Q: The target is a fungal adenosine 5'-monophosphoramidase.

Target sequence: MKVFESDKTYAFLDINPLSYGHALVIPKYHGAKLTDVPDEHLEELLPVASRIAKATGSENFNILQNNGRIAHQVVDHVHVHMIPKPNEEEGLGVGWPQQQGNKEKLTKLQEEIKSKI

Starting nanobody, numbered sequentially along the chain: QVQLQESGGGLVQAGGSLRLSCAASGNISDALLLGWYRQAPGKERELVAGIFVGDFPVYADSVKGRFTISRDNAKNTVYLQMNSLKPEDTAVYYCAVDRGSLSYTLSNLDYWGQGTQVTVSS

This is the structural model for those sequences.
């Protein structure tokens, strides 16, 4: 069920969707995780997902990209989900357990990240 | 429920060719991804080639131009044609079928064969 193709990007409808209009956007370049794909092959993914969301008339939706089995990645090729959320029952269900923040640890993490990117 | 049986592995000299087959006992026509993975000793399993729904193939960089994935729906079979084989291609090759892109439980969405050994001598 192809809905978009470019030199770098392929998109299609999921045949086992979480909700009507659930689509996948993938780079043609193979990488298992987001960090394995060169930036030039990632640059179209979110714009294409946005265009598909608009084309399906999705007022509410999730964009989800999972990396690794414990993060619920099933297919070992980078794919960006666009998942319509038409009501509270359909679409992506989420639980968001918060952790207690620590400002000193977060400041150290901030510095470490900035030095490495 | 899908059962997968690989065949076509063996010993081959560098530069040679092999064709792997994966026969399925269940319907694979609606699979999200039909894939060939490989695992060399001491390494993690990696996707080598796959066919996404709509017959879109993807290949790992290490095999592009040398390997070709294909399917025959009438025979319910997926193939991997491996040309210009290198010693680095030595691994156990697994056929896999993924029916969904997300899993509420990971065990419900993918099926794996037993694997077939490919050994490329220098």
């Amino acid at each position: 069920m192809k809905v978009f193709e470019s030199d770098k990007t392929y998109a299609f409808l999921d045949i086992n969707p979480l909700s009507y209009g659930h689509a996948l956007v993938i780079p043609k370049y193979h990488g298992a995780k987001l960090t394995d794909v060169p930036d030039e092959h990632l640059e179209e993914l979110l714009p294409v997902a946005s265009r598909i969301a608009k084309a399906t008339g999705s007022e509410n939706f999730n964009i989800l990209q999972n990396n690794g089995r414990i993060a619920h990645q099933v297919v070992d090729h980078v794919h960006v989900h666009m998942i319509p959320k038409p009501n509270e029952e359909e679409g992506l269900g989420v639980g968001w357990p918060q952790q207690q923040g620590n400002k000193e640890k977060l400041t150290k993490l901030q510095e470490e990240i900035k030095s490495k990117i | 429920q899908v059962q997968l049986q690989e065949s076509g592995g063996g010993l081959v000299q560098a530069g040679g060719s092999l064709r792997l087959s994966c026969a399925a006992s269940g319907n694979i026509s609606d699979a999200l991804l039909l894939g060939w993975y490989r695992q060399a000793p001491g390494k993690e399993r990696e996707l080598v080639a796959g066919i996404f729904v709509g017959d879109f193939p993807v290949y790992a960089d290490s095999v592009k131009g040398r390997f070709t994935i294909s399917r025959d729906n009438a025979k319910n079979t997926v193939y991997l044609q491996m040309n210009s084989l290198k010693p680095e291609d030595t691994a156990v090759y697994y056929c896999a079928v993924d029916r969904g892109s997300l899993s509420y439980t990971l065990s419900n969405l993918d099926y794996w064969g037993q694997g077939t050994q490919v050994t490329v001598s220098s």

A: Every structure and outcome here is computed, and none has been confirmed by experiment.

Q: The first round swaps R99V in the binder's CDR3. Does predicted binding go down?

A: Yes, it goes down. Valine keeps arginine's backbone hydrogen bond to target N16, but elsewhere binder S101 leaves target L24, and binder D110 loses its salt bridge with target R69. The short, branched side chain may reshape the loop. The starting sequence remains the working design.

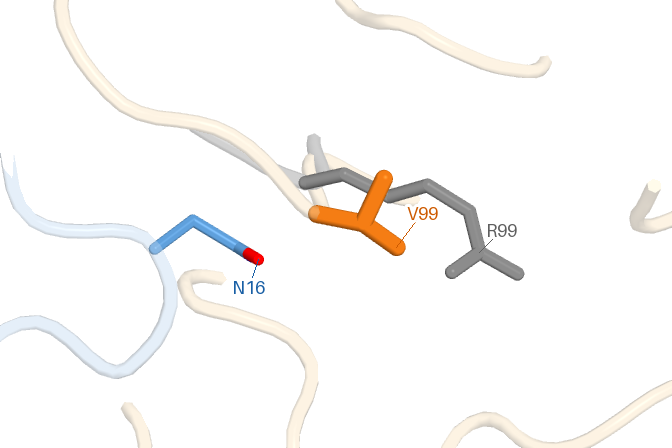
R99V beside target N16, with the old side chain in gray, the new one in orange and target residues in blue. In every panel, a dashed line is a polar contact in that particular model; the description keeps to bonds found in a majority of the models.

Q: Is the L33S variant, in CDR1, a weaker or stronger partner for the target?

A: Apparently neither, as modelled. The small, polar serine rests against target V75 just as leucine does, so a large hydrophobic group seems unnecessary here. Binder S101 again leaves target L24, this time without evident cost. L33 stays.

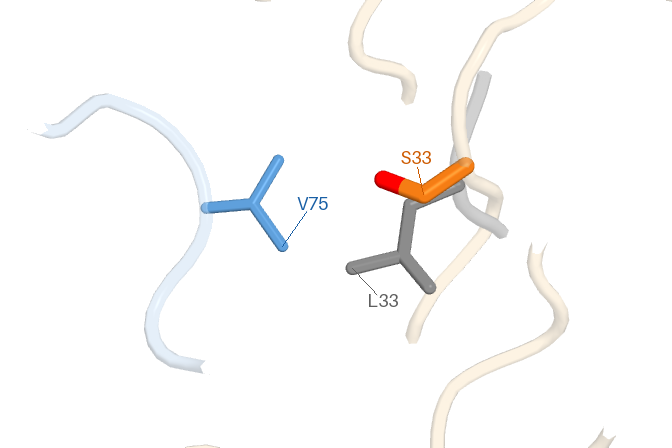
L33S shown with target V75.

Q: After A31Q/F56H, does the binder hold the target more or less tightly?

A: Less tightly, the prediction says. In CDR1, residue 31 only grazes target I15 either way. In CDR2, F56 lies against target Y10, I26 and K28, whereas histidine misses I26, and binder V53 loses its backbone hydrogen bond to Y10. A smaller, more polar ring may suit this patch poorly, but the swaps come together, so neither can be singled out. Both are dropped.

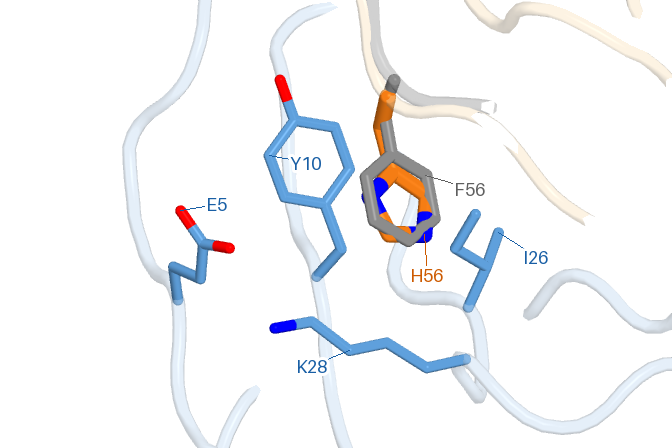
F56H with target E5, Y10, I26 and K28.

Q: Any binding penalty from D110G in CDR3?

A: None is predicted, and no bonus either. Aspartate forms a salt bridge with target R69, while glycine makes no lasting contact. The charge pair seems dispensable, perhaps because water competes for both partners. The working design keeps D110.

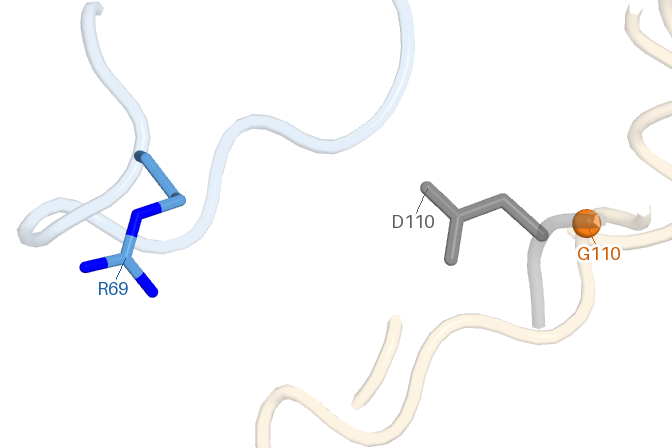
D110G shown with target R69.

Q: With L32V in CDR1, does binding drop?

A: Yes, predicted binding drops. Leucine nestles against target F12, L24 and V75, a wholly hydrophobic group. The valine variant cannot be placed reliably on the target, so its contacts are unknown. Valine is just as oily but shorter, which suggests that reach matters here. L32 stays.

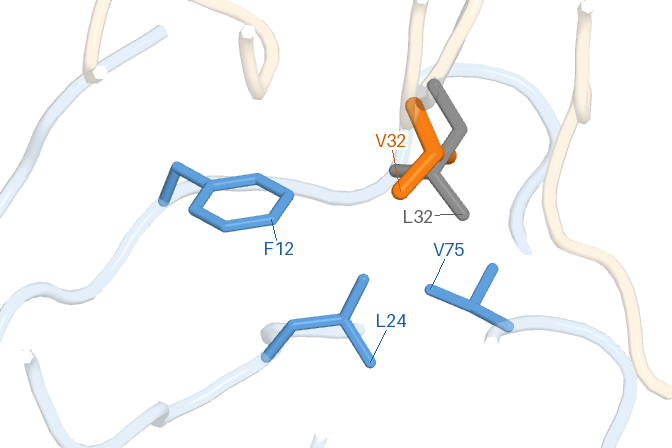
L32V with target F12, L24 and V75.

Q: Does V53P/R99Y make a weaker or stronger partner?

A: A stronger one, by prediction, and it becomes the working design. In CDR2, proline preserves valine's packing against target F12 and its backbone hydrogen bond to target Y10. In CDR3, tyrosine preserves the backbone bond to target N16. These unchanged contacts don't explain the gain. Proline might stiffen its loop, or tyrosine might support CDR3, but neither swap can take the credit alone.

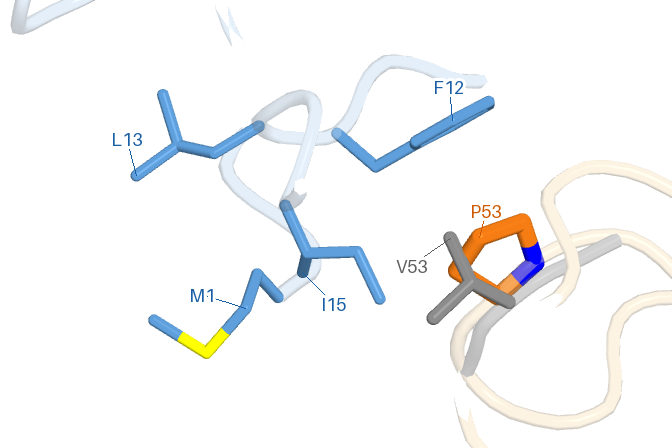
V53P with target M1, F12, L13 and I15.

Q: After G100D in CDR3, is the grip tighter or looser?

A: Apparently neither, since computed binding looks unchanged. Glycine brushes target V74 and V75. Aspartate brushes those and target N16 without forming a firm interaction, and binder L109 slips off V74. The swap is not carried forward.

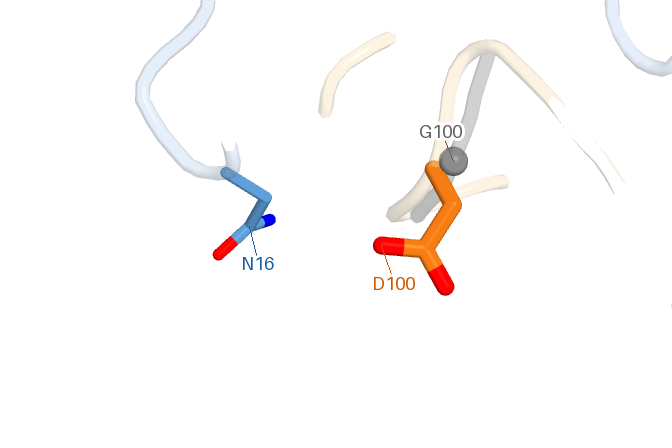
G100D beside target N16.

Q: Does Y99F carry a binding penalty?

A: No penalty and no bonus are expected. Phenylalanine lacks tyrosine's hydroxyl, but the hydrogen bond to target N16 comes from the backbone and survives. The hydroxyl seems to add little, and Y99 stays.

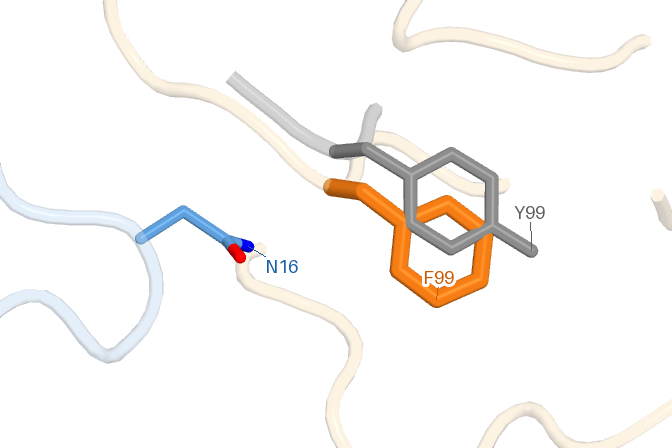
Y99F beside target N16.

Q: Does binding fall after S103T in CDR3?

A: No, it stays level in the prediction. Serine's backbone hydrogen-bonds with target H72, including a bond to that residue's own backbone. Threonine, with its extra methyl group, has no stable target contact, so these bonds appear to be expendable. S103 remains.

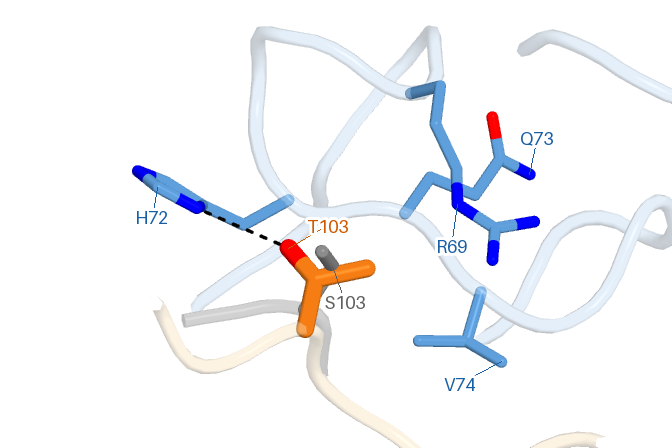
S103T with target R69, H72, Q73 and V74.

Q: Is L106I, also in CDR3, a weaker or stronger partner?

A: Neither, as far as the prediction shows. Leucine only skims target R69, and isoleucine makes no persistent contact. Moving the side chain's branch point probably matters little so near the edge of the interface. The working design is unchanged.

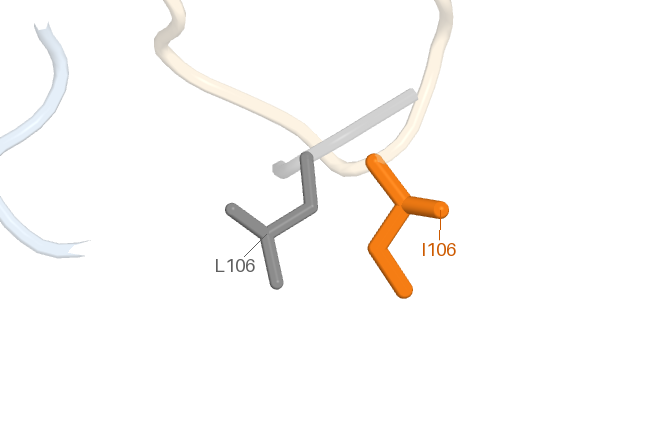
L106I, with the old binder laid onto the new pose and no target residue close enough to draw.

Q: With S101G, does the binder bind more or less tightly?

A: Modelled binding looks unchanged. This CDR3 serine hydrogen-bonds to target D14, sits against target L24 and makes a backbone hydrogen bond to target H79. Glycine holds none of these, and the contacts don't explain why that costs nothing. S101 is retained.

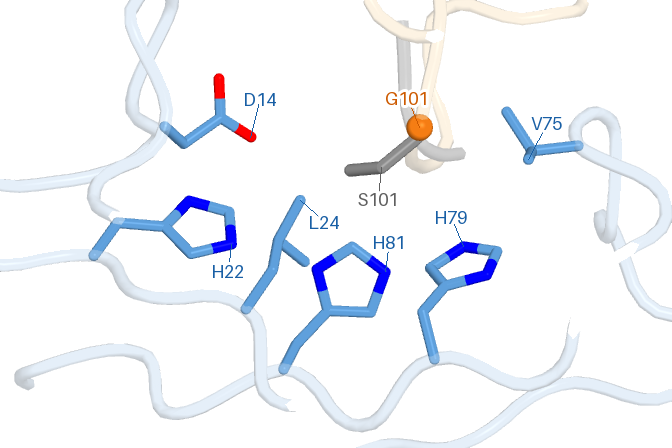
S101G with target D14, H22, L24, V75, H79 and H81.

Q: Any penalty from S103T/Y104R?

A: None in the prediction, and no benefit either. As before, T103 gives up the backbone bonds to target H72. Its CDR3 neighbour Y104 has only a glancing contact with H72, and arginine finds no steady partner. Binder L109 also leaves target V74. This stretch seems tolerant even of added charge, but neither swap is kept.

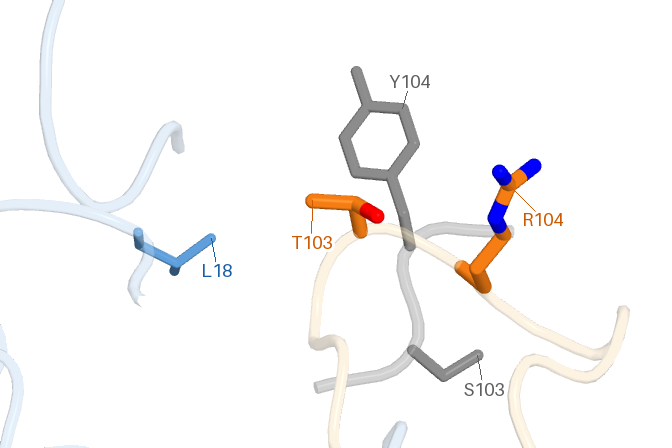
S103T/Y104R with target L18, the old binder laid onto the new pose.

Q: After D98Q in CDR3, does binding go down?

A: No, it is predicted to go up instead, and Q98 joins the working design. Aspartate lies against target V74 and V75. Glutamine keeps the V75 contact and hydrogen-bonds to the backbone of V74. Elsewhere, binder S103 gains a hydrogen bond to target H72, while binder L109 leaves V74. A longer, neutral amide plausibly suits this spot because it can reach the backbone without pressing a charge against two valines.

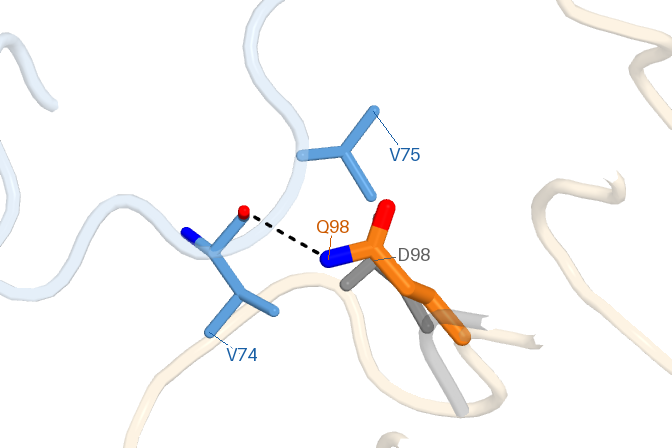
D98Q with target V74 and V75.

Q: With Q98 now next door, is Y99F a weaker or stronger partner?

A: Again neither, by prediction. Both aromatic residues make the same backbone hydrogen bond to target N16, so the new neighbour reveals no role for the hydroxyl. Y99 stays.

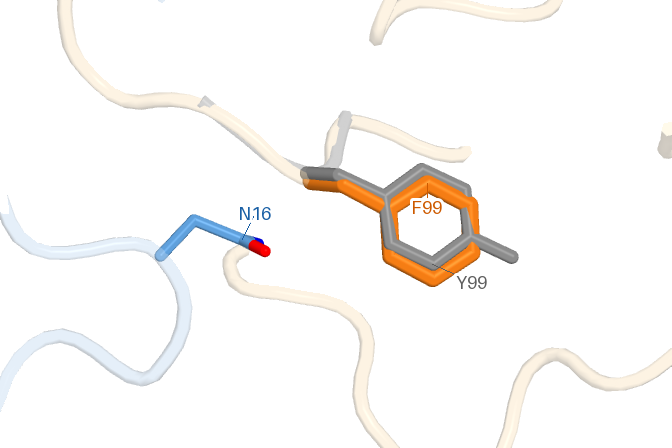
Y99F shown with target N16.

Q: After F52N in CDR2, is the target held more or less tightly?

A: Far less tightly, according to the prediction. The phenylalanine ring fits among target F12, I26, V75 and H77, while asparagine merely grazes F12 and I26. Binder L32 also loses target V75, and binder S101 loses its hydrogen bond to target D14. A small polar amide probably leaves this largely hydrophobic site unfilled and unsettles the surrounding contacts. F52 is kept.

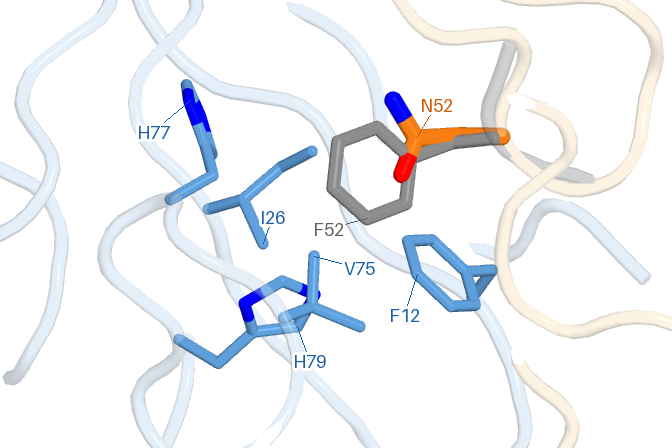
F52N with target F12, I26, V75, H77 and H79.

Q: Is there a binding penalty for Y59D in CDR2?

A: None is computed, nor any bonus. Tyrosine and aspartate both make only marginal contact with target H30, which probably explains why exchanging a ring for a small acid matters so little. The working design keeps Y59.

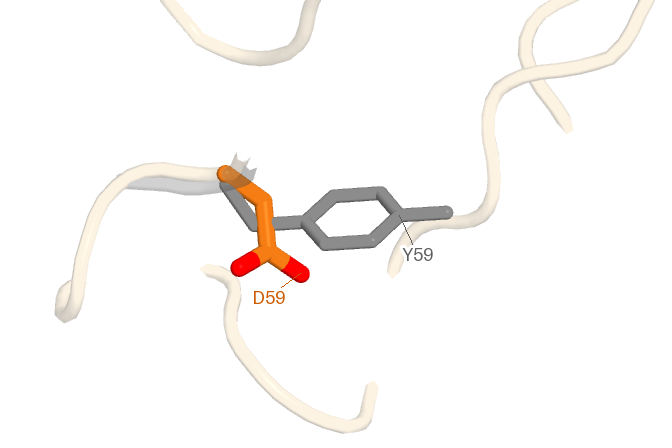
Y59D, with no target residue close enough to draw.

Q: Does binding go down when G100D is made with Q98 in place?

A: No, predicted binding goes up, and the swap is adopted. Glycine just brushes target V74 and V75, while aspartate sits near target D14, a pairing of like charges that hardly explains a gain.

Other contacts shift, however. Binder D30 gains a backbone hydrogen bond to target N16, framework Y37 bonds to the backbone of target D76, and binder Q98 settles against V74. Meanwhile, binder Y99, S101 and S103 lose hydrogen bonds to target N16, D14 and H72, respectively. The same swap makes no difference alongside D98, so removing that nearby acid may let D100 favor a better loop arrangement.

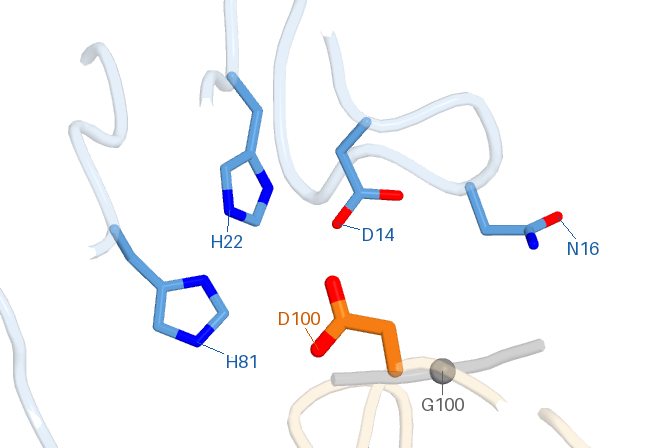
G100D with target D14, N16, H22 and H81.

Q: Which design is best overall?

A: The one carrying V53P/D98Q/R99Y/G100D. It is predicted to bind far better than the start, and its interface is modelled with confidence.

Final sequence: QVQLQESGGGLVQAGGSLRLSCAASGNISDALLLGWYRQAPGKERELVAGIFPGDFPVYADSVKGRFTISRDNAKNTVYLQMNSLKPEDTAVYYCAVQYDSLSYTLSNLDYWGQGTQVTVSS

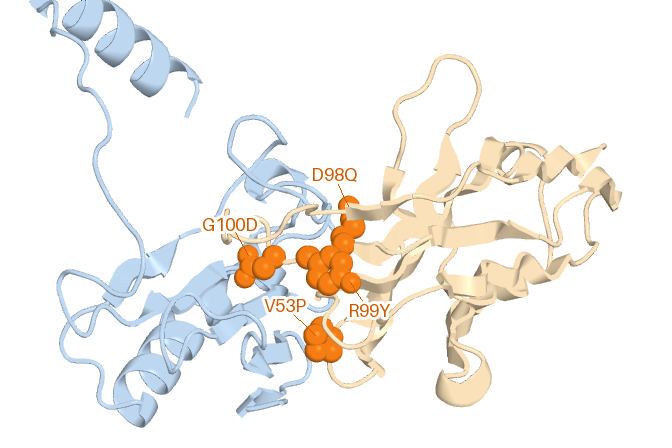
The whole final complex, with the target in pale blue, the binder in pale orange and side chains that differ from the start as orange spheres.

Q: What does this target want from a binder?

A: Above all, the predictions favor hydrophobic cover for target F12, L24, I26 and V75, supplied by an aromatic ring at binder position 52 and a leucine at 32. Binder F56 extends that cover to target Y10 and K28 and looks worth keeping, though it is only ever changed in a pair.

In CDR3, they favor a neutral amide at 98 that reaches the backbone of target V74, with aspartate at 100 helping once that amide is present. Proline at 53 and tyrosine at 99 are favored together, and phenylalanine serves equally well at 99.

Binder L102 packs against target L18, L64 and H81, binder L47 against target H30 and D76, and binder D61 hydrogen-bonds to target Y29, but no round tests their importance. Binder positions 33, 59, 101, 103, 104, 106 and 110 tolerate the swaps tried, even where a hydrogen bond or salt bridge disappears.

The predictions argue against valine at 99, a shorter side chain at 32 and, most strongly, a small polar residue at 52.